User: The target is a putative tRNA (cytidine(34)-2'-O)-methyltransferase from Verrucomicrobiae.

Target sequence: MDYISALRFSEVRVSWGVFHVVLIEPEIPPNTGNIGRLCLATGARLHLVGPLGFSLDDRAVKRAGLDYWADVDVREWDSLADLQSTAGEEARFFFLTTKTDRAYWSAEFCDGDYLVFGPETRGLPESLLAAHADHCLTIPQFSEKIRSLNLATAVGIVLYEAVRQQS

Starting nanobody, numbered sequentially along the chain: QVQLVESGGGLVQAGGSLRLSCAASGFTVSTYIMHWYRQAPGKEREWVAAIRGVDDATHYADSVKGRFTISRDNAKNTVYLQMNSLKPEDTAVYYCNVKIPSKDITAEHYWGQGTQVTVSA

Here is the predicted structure of the unmutated complex.
Amino acid sequence: MDYISALRFSEVRVSWGVFHVVLIEPEIPPNTGNIGRLCLATGARLHLVGPLGFSLDDRAVKRAGLDYWADVDVREWDSLADLQSTAGEEARFFFLTTKTDRAYWSAEFCDGDYLVFGPETRGLPESLLAAHADHCLTIPQFSEKIRSLNLATAVGIVLYEAVRQQS
Amino acid sequence: QVQLVESGGGLVQAGGSLRLSCAASGFTVSTYIMHWYRQAPGKEREWVAAIRGVDDATHYADSVKGRFTISRDNAKNTVYLQMNSLKPEDTAVYYCNVKIPSKDITAEHYWGQGTQVTVSA
């Protein structure tokens, strides 16, 4: 595929929705780096809710292979509550989890929606999921041999479905 | 209540121009992505163009790129589709559309009644 040809028209490359990807306490630098690339490619804003399991200094980002990190629209937060307060009462937050039967494609995503993902080793806390049960979504698994998908893979699946729905 | 009303359609010769209007009420057009779609007889409805509320970014289907321009007048709460260099294959009913998020996981989809555009050879 001629990727360079696809990128020559910056107007055409404008993301078709401004989505927000929220990583709660991310633990693994390559995952966050790959997710940053997804956000840059789609025009999404990346939100990192601490504590992080790694340093965001330039060397750690470069060791994760992120030549483009400087261009990613990234925000850091001490808590999800702070992000929610800043986003306002009309903002919608969707929580990705294996602990629901509601498939992600049943949601009708809109511009400005927040897609929230948990730490790689733990997922989102059960108390958070219980408080937001009506907005919990899952990526259906069709094999009992797999417990969960890689975080960057999960973000890619859901973010690009949200983008696909906009046109 | 949300309402979209298209106007400006008509009969035009190939190579001619038309400007469609979509007057909106019940919401502010600059808040959401506004779309134009079209549907020719016996064919599926196809997406034509969109304008994003927050930054006025525009996007077009390949079949109309360079010929059609979507724009918005916030004072009139109206979205426009300027159609130039019209071809017979542009003949269709043109609809404007908006998707407005609900409090749950869904959204409300609103369509206008459509306006007929007919391009004669």

Every structure and binding outcome here comes from computation rather than experiment.

The first trial changes the binder's I to R at position 33, G to S at position 53 and D to G at position 104. I33 in CDR1 rests against target D111, G53 in CDR2 has no consistent partner, and the backbone of D104 in CDR3 hydrogen-bonds to target R92. If I introduce these, does predicted binding go down?

Model: No, it is predicted to go up, and this becomes the working design. R33 forms a salt bridge with target D111 and reaches Q166, S53 grazes D111, and the G104 backbone bonds to target H135 as well as R92. Binder W47 and A50 leave target W16. Charge pairing and a more pliable loop may both help, but their shares cannot be separated.

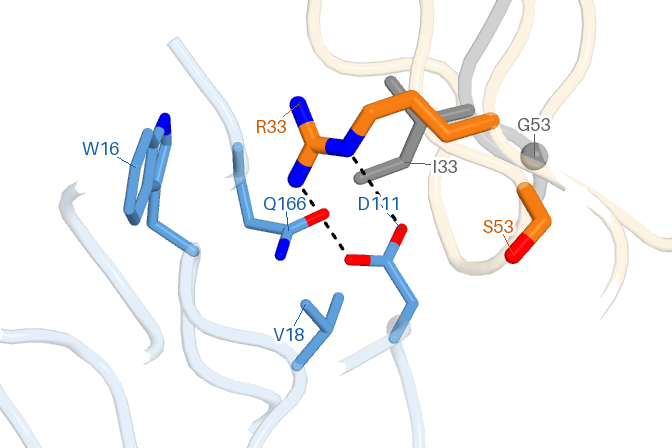
I to R at position 33 and G to S at position 53, with old side chains gray, new ones orange, and target W16, V18, D111 and Q166 blue. Only one of the repeated predictions is pictured each time, with dashes for its possible hydrogen bonds; the description keeps to bonds found in a majority of the models.

User: Binder R33 now pairs with target D111, and the backbone of binder A107 bonds to target E108. True or false: R to S at position 33 with A to E at position 107 would boost predicted affinity.

Model: False; predicted affinity falls sharply. No reliable binding pose emerges, so the new contacts are unknown. Plausibly, serine forfeits the salt bridge while glutamate brings negative charge toward target E108.

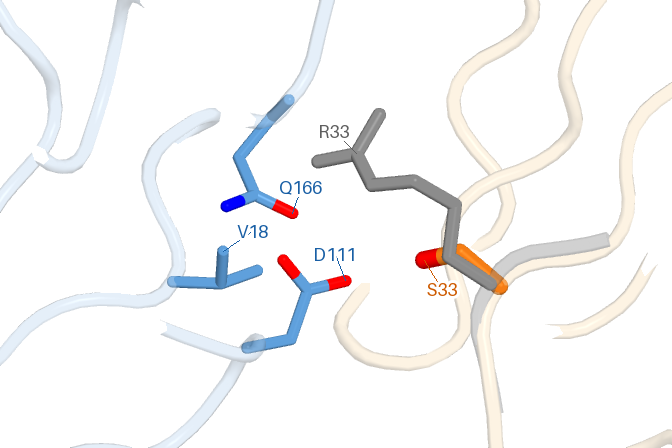
R to S at position 33, laid onto the earlier pose beside target D111 and Q166.

User: Take T to S at position 31, R to E at position 33 and T to G at position 106. T31 has no regular contact, R33 meets target D111 and Q166, and the T106 backbone bonds to target R92. Would you call the modelled result a stronger or weaker binder?

Model: Much weaker, as modelled. S31 still has no partner and G106 keeps the backbone bond, but E33 sits beside the like charge of target D111. Binder S53 gains a bond to D111, while I105 loses target H135. Repulsion is a likely contributor.

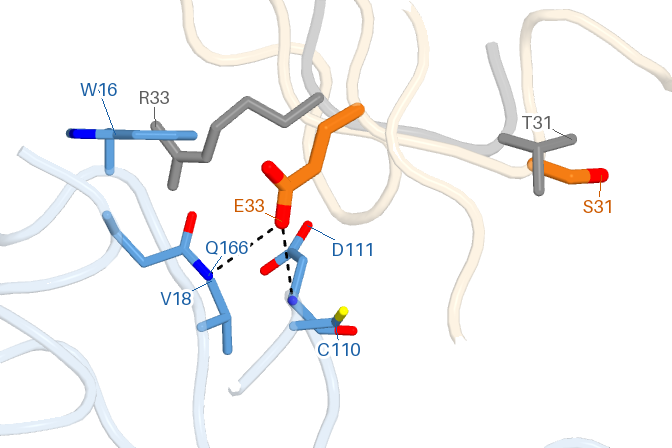
R to E at position 33 and T to S at position 31, with target D111 and Q166.

User: In CDR2, R52 brushes target S15, G17 and V18, and D55 brushes S15. Can you tell me how predicted binding shifts, if at all, with R to G at position 52 and D to E at position 55?

Model: The prediction shifts downward. G52 only skims target W16 and E55 skims V14, while binder R33 gains a bond to the target's Q166 backbone. These contacts do not clearly explain the decline.

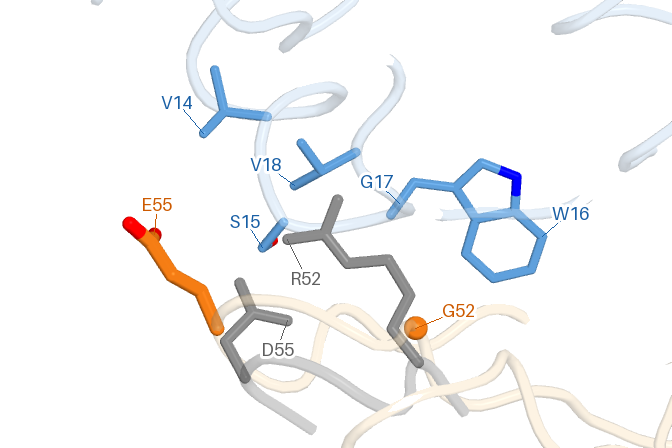
R to G at position 52 and D to E at position 55, with target V14 through V18.

User: Binder S102 bonds to target R92 through its backbone. Does S to T at position 102 do anything to predicted binding?

Model: Yes, it strengthens predicted binding, and T102 joins the working design. The backbone bond remains, and the binder's framework W47 now meets target S167. Threonine's small branched side chain may steady the loop, though the local contacts show no difference.

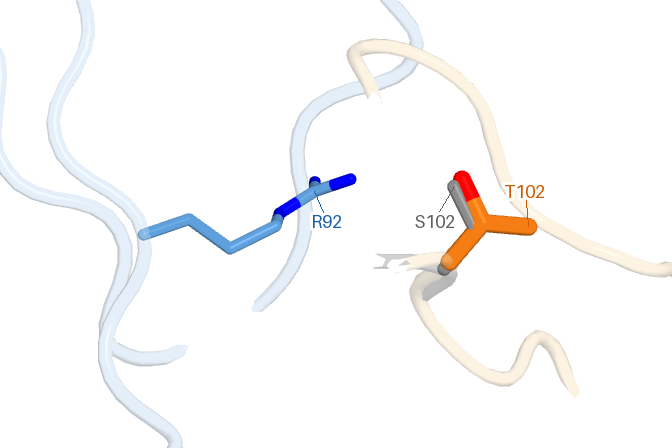
S to T at position 102, with target R92.

User: So if I introduce T to W at position 102, where threonine holds that backbone bond to target R92, does predicted binding go down?

Model: Yes, it is predicted to drop steeply. W102 hardly reaches R92, binder G104 loses its bond to R92, and binder K103 and I105 lose target H135. The bulky ring probably disturbs the neighbouring stretch of CDR3.

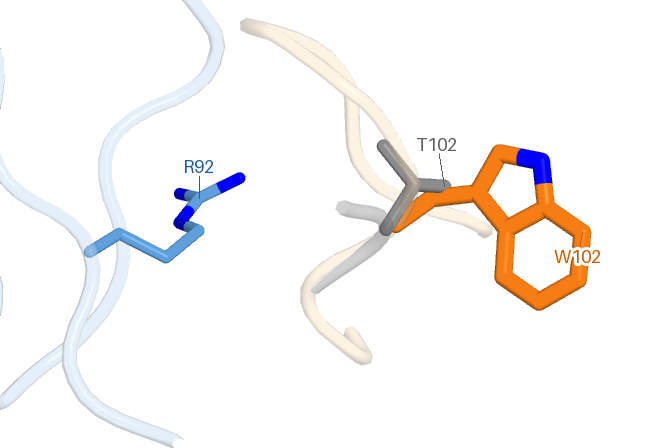
T to W at position 102, with target R92.

User: Binder R33 pairs with target D111, P101 lies against target R92 and C110, and the T106 backbone bonds to R92. True or false: R to V at position 33, P to A at position 101 and T to S at position 106 would boost predicted affinity.

Model: False; computed affinity goes far down, and the binder shifts position. V33 touches target W16 and D111 without a salt bridge, A101 loses C110, and binder S106 keeps its bond. New contacts with target E90 and W16 appear elsewhere, but binder T102 and K103 lose their backbone bonds. Removing both the charge and proline's rigidity may unseat the loop.

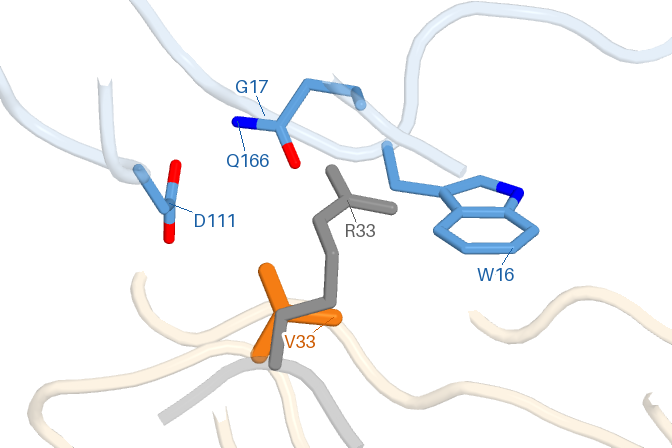
R to V at position 33, with target W16, D111 and Q166.

User: H59 in CDR2 leans on target W16. With H to S at position 59, would you expect a stronger or weaker binder?

Model: Neither; predicted binding is comparable to before. S59 makes no lasting contact, which suggests that touching W16 from here contributes little. The working design keeps H59.

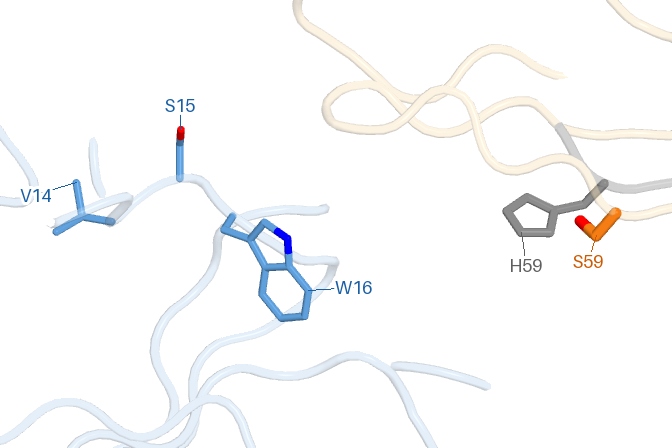
H to S at position 59, with target V14, S15 and W16.

User: Binder I105 nestles among target F94, R102, S106, A107 and H135, and bonds backbone to backbone with E108. How does predicted binding shift, if at all, with I to L at position 105?

Model: It shifts downward in the prediction. L105 retains target F94, R102 and the E108 bond but loses the others. Leucine is similarly hydrophobic, so its different branching probably fits this patch less well.

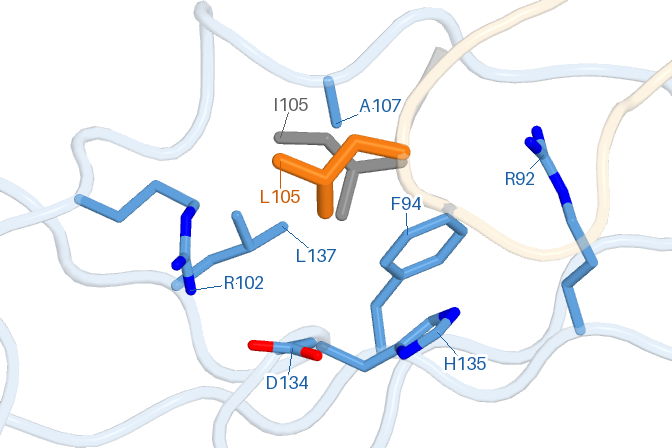
I to L at position 105, with target F94, R102, A107 and H135.

User: Binder R33 pairs with target D111, while the backbones of binder K103 and A107 bond to target H135 and E108, respectively. Does combining R to K at position 33, K to R at position 103 and A to N at position 107 do anything to predicted binding?

Model: Yes, it greatly weakens predicted binding. R103 adds a bond to target E89, and N107 adds bonds to target R92, E108 and F109. However, K33 bonds only to the target's Q166 backbone, and binder K99 loses target F109 and C110. The new bonds apparently cannot repay the losses, and keeping a positive charge does not guarantee the salt bridge.

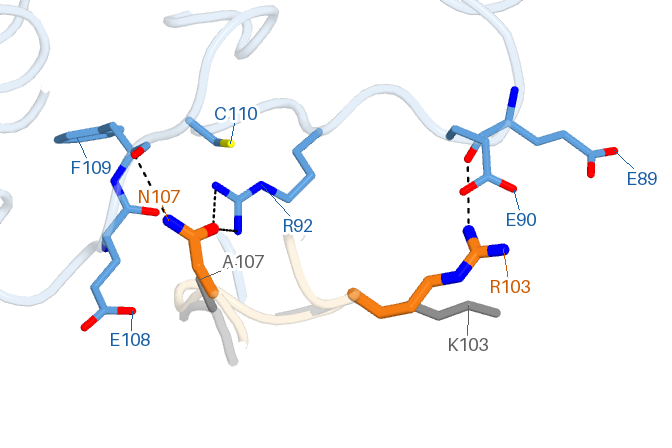
A to N at position 107 and K to R at position 103, with target E89, R92, E108 and F109.

User: Binder R52 currently bonds to target S15 and touches V18, and I105 occupies the patch around target F94. If I introduce R to T at position 52 and I to Y at position 105, does predicted binding go down?

Model: No, predicted binding goes up, and both substitutions enter the working design. Y105 keeps isoleucine's contacts except target H135. T52 only grazes target S15 and D111, but binder S53 gains side-chain and backbone bonds to D111, and V54 settles against target V18. Threonine may let CDR2 sit closer, although this trial alone cannot assign credit.

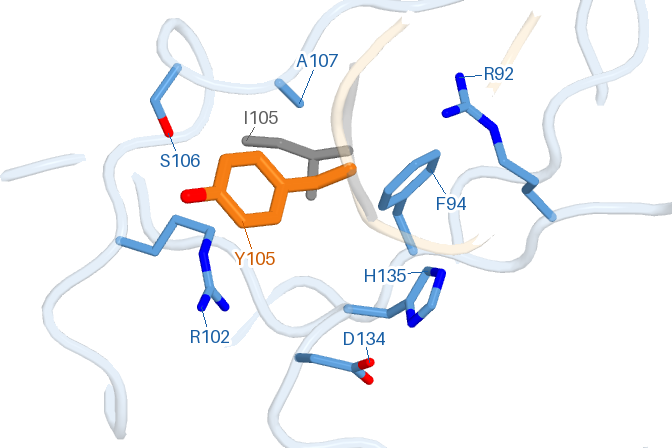
I to Y at position 105, with target F94, R102, S106, A107 and H135.

User: Binder V54 touches target G17 and V18, T102 bonds to target R92, and Y105 covers the F94 patch. True or false: V to P at position 54, T to D at position 102 and Y to H at position 105 would boost predicted affinity.

Model: False; predicted affinity goes down. D102 gains a salt bridge with target R92, and H105 bonds to target R102 and D134. Yet P54 loses contact, binder S53 loses a bond to D111, and binder A57 leaves target S15. Loosening CDR2 may outweigh the polar gains, which also carry a cost in shedding water.

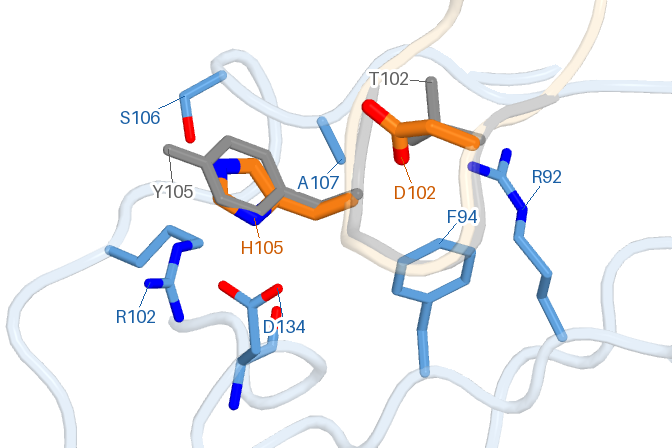
Y to H at position 105 and T to D at position 102, with target R92, R102 and D134.

User: The backbones of binder T102 and G104 bond to target R92, and G104 also bonds to H135. With T to Y at position 102 and G to W at position 104, would you call the modelled binder stronger or weaker?

Model: Far weaker, by prediction. W104 lies against target D134 and H135 and keeps the H135 bond, but neither new residue bonds to R92, and binder K103 loses H135. As with tryptophan at position 102, large rings probably distort this turn.

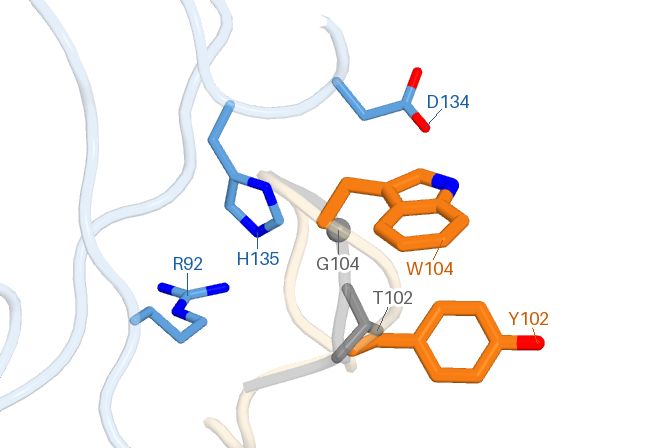
G to W at position 104 and T to Y at position 102, with target R92, D134 and H135.

User: Binder P101 rests on target R92 and C110, and Y105 on the F94 patch. Could you tell me how predicted binding shifts with P to V at position 101 and Y to A at position 105?

Model: The prediction shifts far downward. V101 keeps proline's partners, but A105 loses target R102 and S106, and binder T102 and G104 lose their bonds to R92. An underfilled patch and a less constrained loop could both contribute.

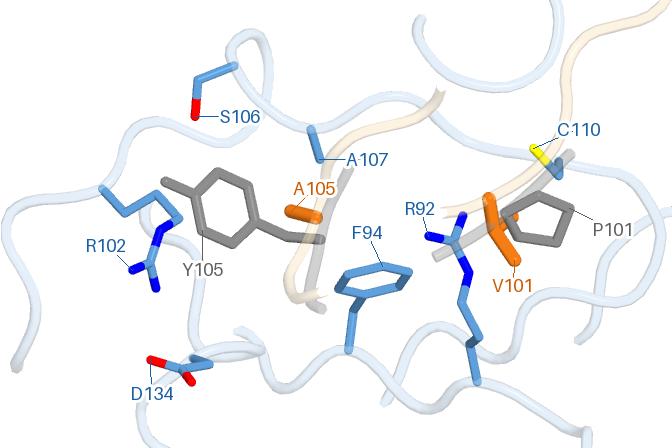
Y to A at position 105 and P to V at position 101, with target R92, F94, R102 and C110.

User: Binder T52 lightly touches target S15 and D111, and S53 hydrogen-bonds to D111. Do T to E at position 52 and S to H at position 53 affect predicted binding at all?

Model: Yes, they are predicted to weaken it severely. E52 brings negative charge near D111, and H53 touches D111 without bonding. Binder V54 and A57 lose target V18 and S15, respectively. Repulsion and lost hydrogen bonds likely act together.

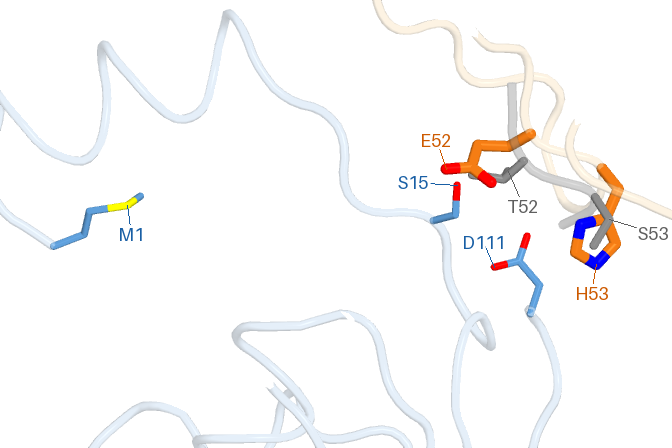
T to E at position 52 and S to H at position 53, with target S15 and D111.

User: Binder Y105 contacts target F94, R102, S106 and A107. If I introduce Y to I at position 105, does predicted binding go down?

Model: No, it holds about steady in the prediction, and Y105 stays. I105 keeps those contacts and regains target H135, while binder K103 forms a salt bridge with target E90. Since reversing this substitution changes little, the earlier paired gain probably comes mainly from T52.

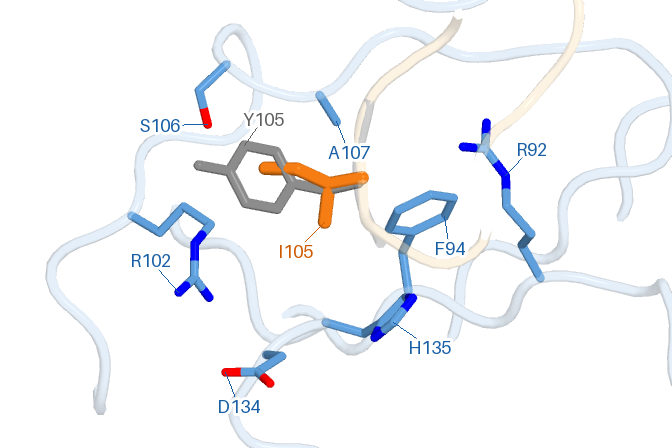
Y to I at position 105, with target F94, R102, S106, A107 and H135.

User: Binder D56 has no stable contact, K99 bonds to the target's F109 backbone and touches C110, and the T106 backbone bonds to target R92. True or false: D to F at position 56, K to M at position 99 and T to H at position 106 would boost predicted affinity.

Model: False; expected affinity drops heavily, with no dependable pose to inspect. Methionine cannot donate lysine's side-chain hydrogen bond, which may matter, but the other substitutions could also be responsible.

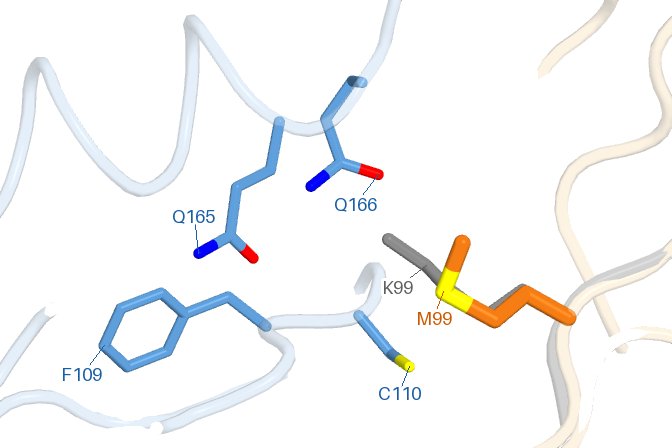
K to M at position 99, laid onto the earlier pose beside target F109 and C110.

User: Which design comes out best, and what does this target want from a binder?

Model: The best is the working design carrying R33, T52, S53, T102, G104 and Y105. It has a confidently modelled interface and is predicted to bind far better than the starting nanobody.

Its sequence is: QVQLVESGGGLVQAGGSLRLSCAASGFTVSTYRMHWYRQAPGKEREWVAAITSVDDATHYADSVKGRFTISRDNAKNTVYLQMNSLKPEDTAVYYCNVKIPTKGYTAEHYWGQGTQVTVSA

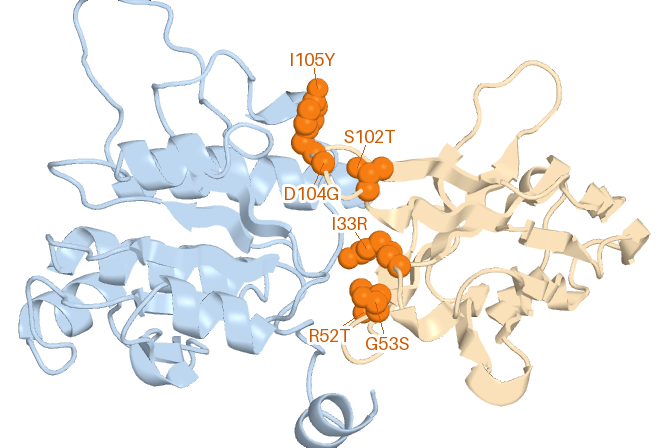
The whole final complex, with the target pale blue, the binder pale orange and side chains that differ from the start as orange spheres.

The predictions favor a CDR3 whose backbone, from positions 102 to 107, hydrogen-bonds to target R92, H135 and E108. Proline at 101, threonine at 102 and glycine at 104 appear to suit that shape, flanked by binder K99 and H109 bonding to target F109 and E108. Binder position 105 does best with tyrosine or isoleucine against the target's F94 patch. Around target D111, the favored set is arginine at 33 for the salt bridge, compact neutral threonine at 52 and serine at 53 for hydrogen bonds, with valine at 54 against target V18.

The predictions disfavor acidic side chains near target D111, bulky rings at binder position 102, and new polar contacts that come at the expense of existing ones. Every variant replacing binder R33 or P101 fares much worse, though always alongside other substitutions, so those individual preferences remain inferences.